A protein surface that mixes greasy helical side chains with acids, lysines and exposed backbone poses a chemical problem: a binder must cover the nonpolar parts without stranding polar groups that water would otherwise satisfy. Such a surface was the site here, on a transcriptional regulator from Streptosporangiaceae, and the binder was a nanobody. All structures and binding effects described were computed, not measured.

Target sequence: MAPTIRLRDGVPERLKKLFDCSTDMALAETIGIDQSQWSRVARGVSAPGPAFQAQLLLAVEGKDLDFYTLFEVVKGETERRSA

Starting nanobody: QVQLQESGGGLVQPGGSLRLSCAASGSIFGIIRMGWYRQDPGKGRELVALIFSIGVTNYAGSVKGRFTISRDNAKNTVYLEMSSLKPEDTAVYYCNALVTLSSGRNRLFWGQGTQVTVSS

Residues are numbered sequentially along each chain, without an antibody numbering scheme. Each design was made from, and compared with, the best one so far, called the template.

The first design combined I32→R in CDR1 with L108→K in CDR3. I32 had only grazed the target's L58, A59 and E61, while L108 rested against its E29 and T30. The pair was predicted to impair binding. No reliable pose emerged, so neither new positive charge could be singled out, and both were dropped.

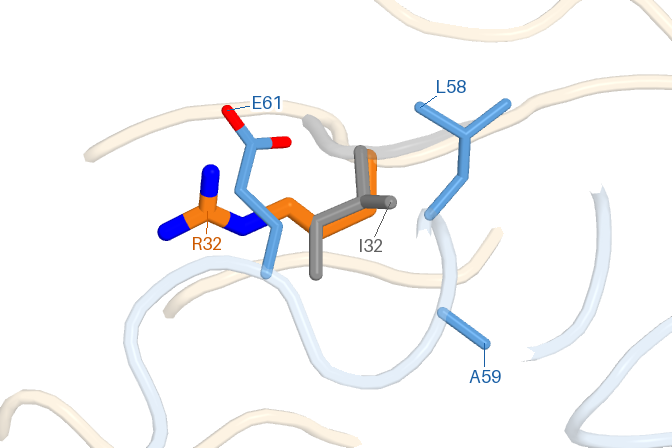
I32→R laid onto the earlier pose near target L58, A59 and E61, with the old side chain gray, the new one orange and target residues blue. Only one of the repeated predictions is pictured each time, with dashes for its possible hydrogen bonds; the discussion ignores those that don't recur across predictions.

N106→H altered a CDR3 residue that lay against target F19 and K63 and hydrogen-bonded to the backbone of A59. This design ranked higher and became the template. Histidine kept those contacts, reached target V60 and added a hydrogen bond to the E61 backbone. Its flat, polar ring probably suited a spot offering both nonpolar surface and backbone partners.

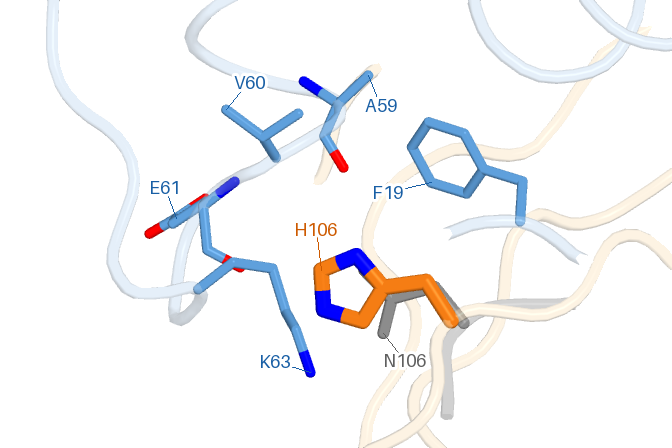
N106→H with target F19, A59, V60, E61 and K63.

I32→Y came together with F52→W in CDR2. I32 had skimmed target L58 and A59, and F52 had covered Q55 and L58. Binding was predicted to suffer greatly. The complex could not be modelled with confidence; two larger side chains may have crowded the target helix.

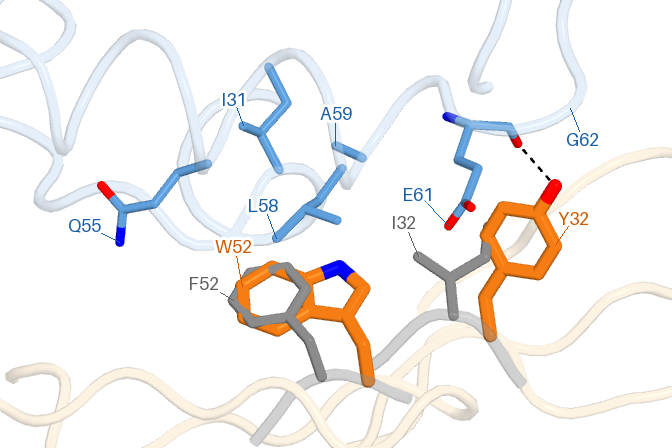
I32→Y and F52→W near target Q55, L58, A59 and E61.

I54→V shortened a CDR2 side chain that touched target L58. The ranking was essentially unchanged, and the template stayed. Valine made no consistent contact, suggesting that the isoleucine had contributed little.

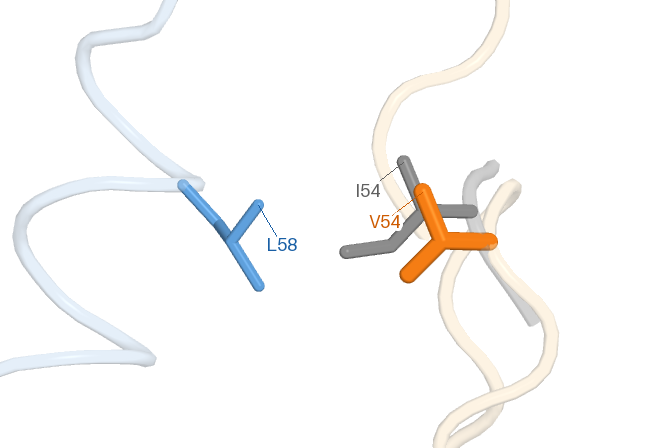
I54→V beside target L58.

R33→A in CDR1 was paired with H106→D. R33 had hydrogen-bonded to the backbone of target E29, T30 and I31, while H106 held its place among F19, A59, V60, E61 and K63. The design ranked far lower. It had no dependable pose. Alanine cannot replace arginine's hydrogen-bond donors, and aspartate puts a charge where a ring had been, so either could have been responsible.

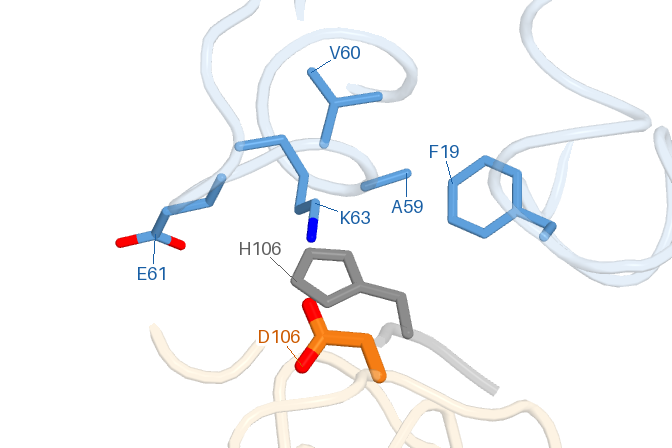
H106→D laid onto the earlier pose near target F19, V60, E61 and K63.

Another design joined I54→A with R105→K in CDR3. I54 had leaned on target L58, and R105 had brushed K17 and K63. Together they were predicted to improve binding, and both entered the template. The binder's A54 had no lasting contact and K105 only grazed target K63, so the contacts did not explain the gain.

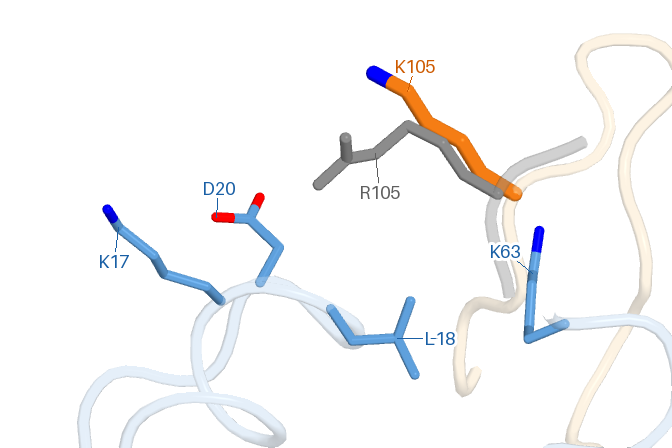
R105→K near target K17, L18, D20 and K63.

F52→I and L108→Y changed the ring over target Q55 and L58 and the leucine against E29 and T30. The result ranked far below the template. No convincing pose was found. A branched side chain may have fitted poorly at 52, or tyrosine may have been too bulky at 108.

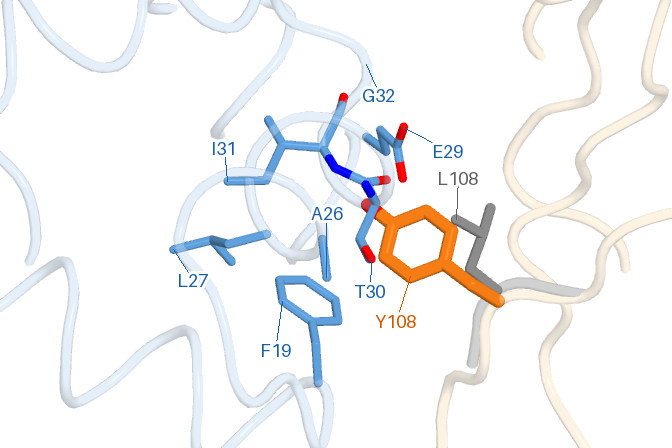
L108→Y laid onto the earlier pose near target E29, T30 and I31.

L50→F and F52→L swapped two CDR2 side chains, which had touched target G32 and the Q55–L58 patch, respectively. The swap was predicted to impair binding severely. The pose became uncertain, suggesting that where the bulk sat mattered even with overall composition unchanged.

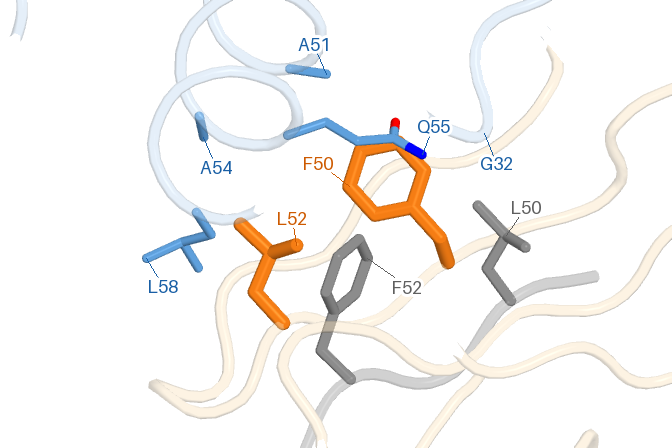
L50→F and F52→L near target G32, A54, Q55 and L58.

N58→Y replaced a CDR2 asparagine that hydrogen-bonded to target Q55. It ranked lower and was set aside. Tyrosine lay against Q55 without that bond, and the binder's R107 lost contact with target D20. In this pose the ring apparently did not repay what was lost.

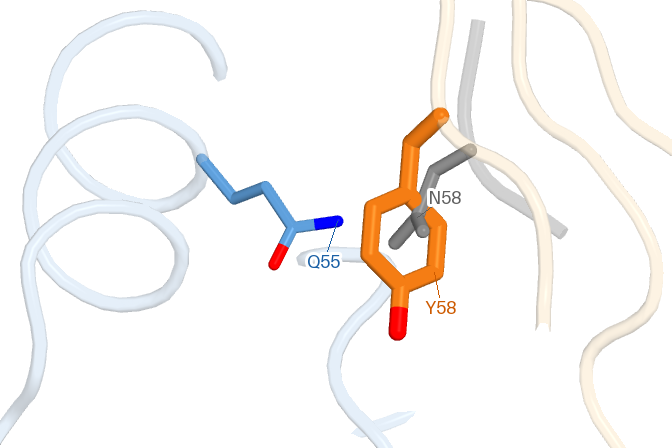
N58→Y beside target Q55.

F52→Y added a hydroxyl to the ring covering target Q55 and L58. Predicted binding improved, and the replacement was kept. Tyrosine preserved the packing while hydrogen-bonding to target Q55 and the I31 backbone, so the hydroxyl probably gained by finding polar partners at the edge of the patch.

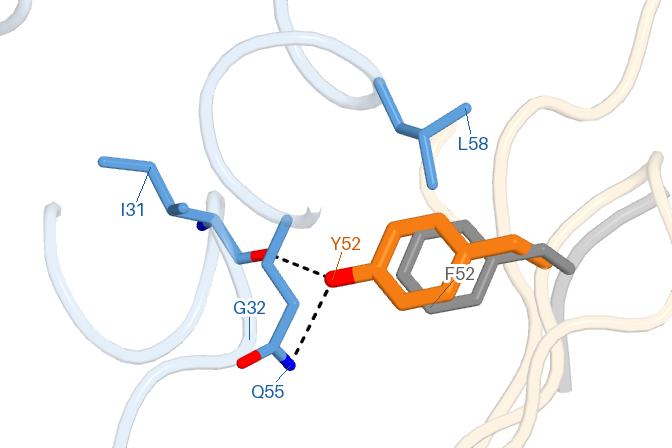
F52→Y with target I31, G32, Q55 and L58.

N58→Y was then tried on this template, where the asparagine only brushed target Q55. The ranking hardly moved, and N58 stayed. Tyrosine made similarly faint contact; with no hydrogen bond left to lose, the replacement presumably cost little.

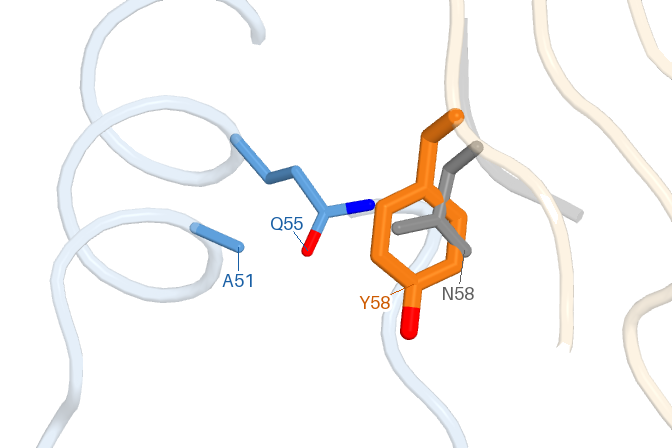
N58→Y near target A51 and Q55.

Y52→A was combined with N58→Y. Y52 had covered target Q55 and L58 and bonded to Q55 and the I31 backbone, while N58 had scarcely reached Q55. This design ranked higher and became the template.

The nanobody shifted on the target. A52 met target L58 and E61, and Y58 settled against P50, A51 and A54. The binder's R33 gave up its bonds to the backbone of target E29 and T30, gaining one to the Q55 backbone and contact with L58. Its I32 closed onto target A59, and framework R45 lost a salt bridge to target E29. Removing the ring at 52 probably allowed a pose in which the ring at 58 was useful. N58→Y alone had been neutral, but Y52→A was never tested alone, so the credit belonged to the pair.

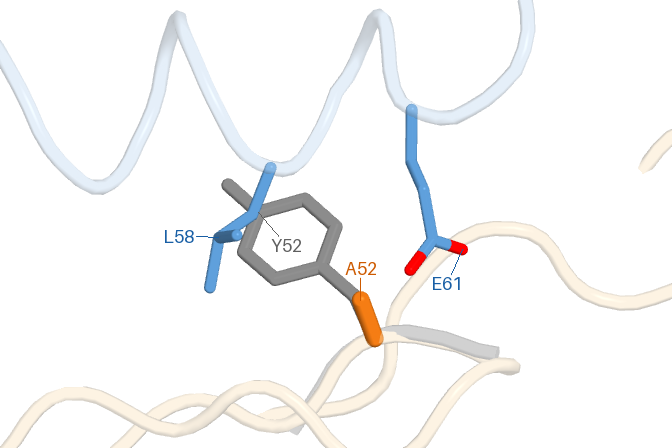
Y52→A near target L58 and E61, with the old binder laid onto the new pose.

Y58→M exchanged the ring lying on target P50, A51 and A54 for a flexible chain. A large loss of binding was predicted. No trustworthy pose remained. Proline and alanines offer a shallow nonpolar surface, which a rigid aromatic face likely covered better than methionine could.

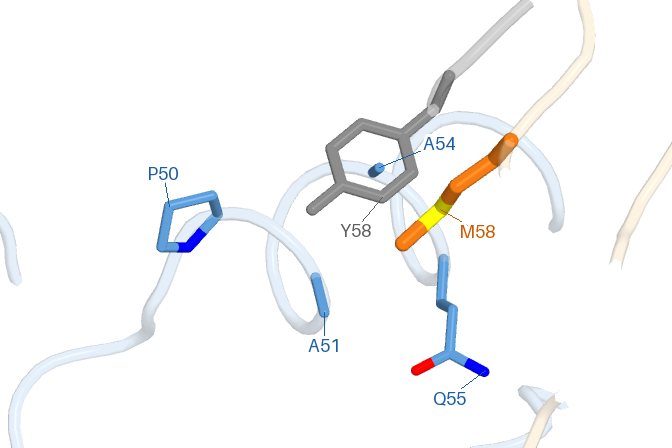
Y58→M near target P50, A51, A54 and Q55.

S53→A removed the hydroxyl from a CDR2 residue that bonded to target E61 through both side chain and backbone. The design ranked about level with the template, which kept its serine. The backbone bond survived, although the binder's V56 lost contact with target L58. The hydroxyl therefore seemed dispensable.

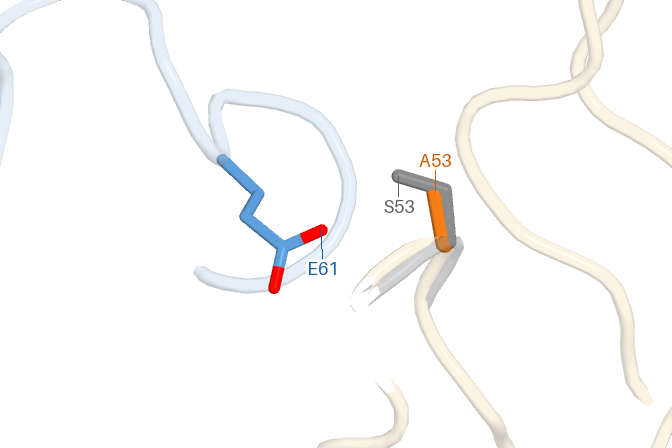
S53→A beside target E61.

R33→Y was made alongside S53→K. R33 had touched target L58 and bonded to the backbone of I31 and Q55; S53 had bonded to E61. This combination ranked much lower. Tyrosine kept the I31 bond and touched target L58 and A59, but lost the Q55 bond. Lysine retained only the backbone bond to E61, and the binder's V56 left target L58. Since S53→A had tolerated those last two losses, suspicion fell on R33→Y, though lysine may have carried its own cost.

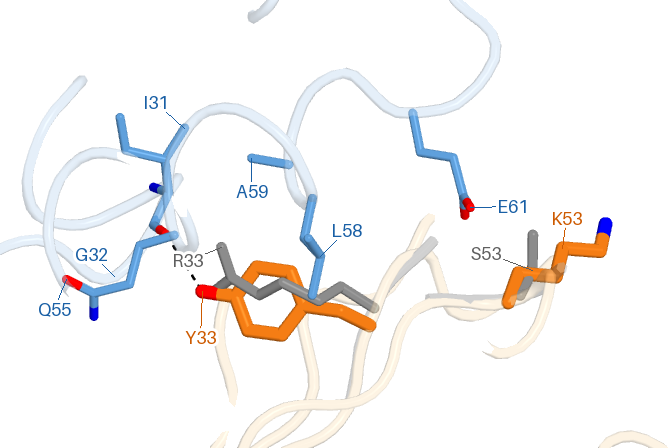
R33→Y and S53→K near target I31, Q55, L58, A59 and E61.

A54→L was paired with L98→R in CDR3. The binder's A54 had bonded through its backbone to target E61, and L98 had nestled against T30 and A59. The pair was predicted to impair binding greatly. No pose could be assigned confidently. Burying arginine's charge in a leucine's place was one plausible cause, and extra bulk at 54 another.

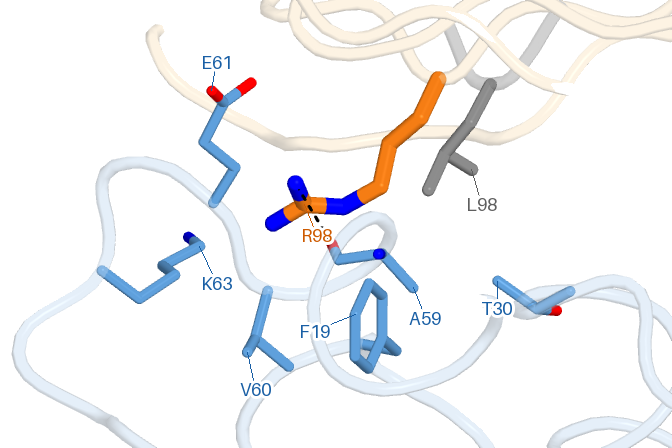
L98→R near target F19, T30, A59 and V60.

R33→T shortened the side chain that lay along target L58 and bonded to the I31 and Q55 backbone. On its own, it ranked far lower. Threonine still touched L58 but made neither bond, and the binder's L50 and A52 lost contact with target A54 and E61, respectively. Arginine's reach and multiple donors evidently mattered, perhaps also by steadying the neighbouring CDR2 contacts.

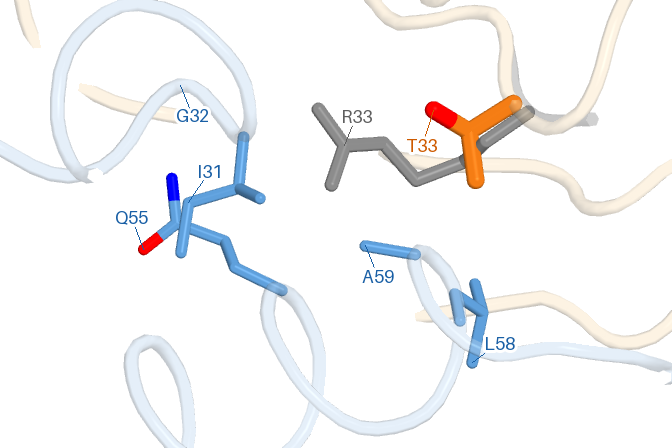
R33→T near target I31, Q55, L58 and A59.

The best design overall was thus the template formed by Y52→A and N58→Y. It differed from the start by F52→A, I54→A, N58→Y, R105→K and N106→H, ranked far higher, and had a confidently predicted interface.

Final nanobody: QVQLQESGGGLVQPGGSLRLSCAASGSIFGIIRMGWYRQDPGKGRELVALIASAGVTYYAGSVKGRFTISRDNAKNTVYLEMSSLKPEDTAVYYCNALVTLSSGKHRLFWGQGTQVTVSS

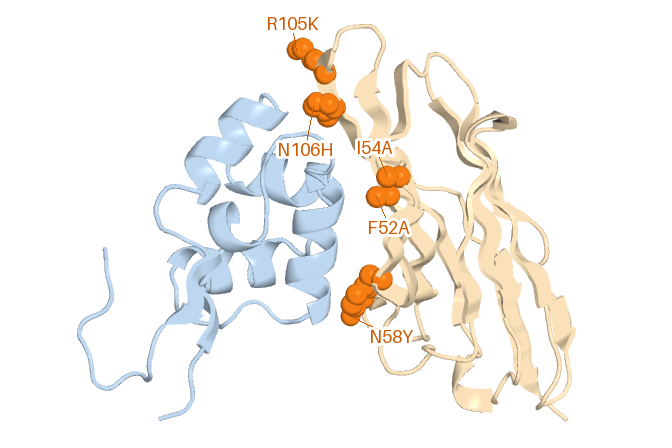
The final complex, with the target pale blue, the binder pale orange and side chains differing from the start as orange spheres.

The predictions favored a binder that covered the target helix from P50 to A59 and satisfied the polar groups around it. The clearest needs were arginine at 33, reaching the backbone of target I31 and Q55, and an aromatic ring at 58 over target P50, A51 and A54, accompanied by a small residue at 52. Histidine was preferred at 106, beside target F19. The binder's L47, L50 and V56 supplied nonpolar cover along the helix, and its L98 and L108 lay against target T30. Its Y37 bonded to target Q55, the backbone at 53 and 54 held target E61, and K105 formed a salt bridge with target D20, though these contacts were not tested individually.

The predictions argued against shortening R33 or exchanging Y58 for a flexible chain. More tentatively, because the replacements came in pairs, they disfavored new charges at 98, 106 or 108 and extra bulk at 32, 50 or 54. Positions 52 and 58 were best chosen together, since the value of a side chain depended on the pose it sat in.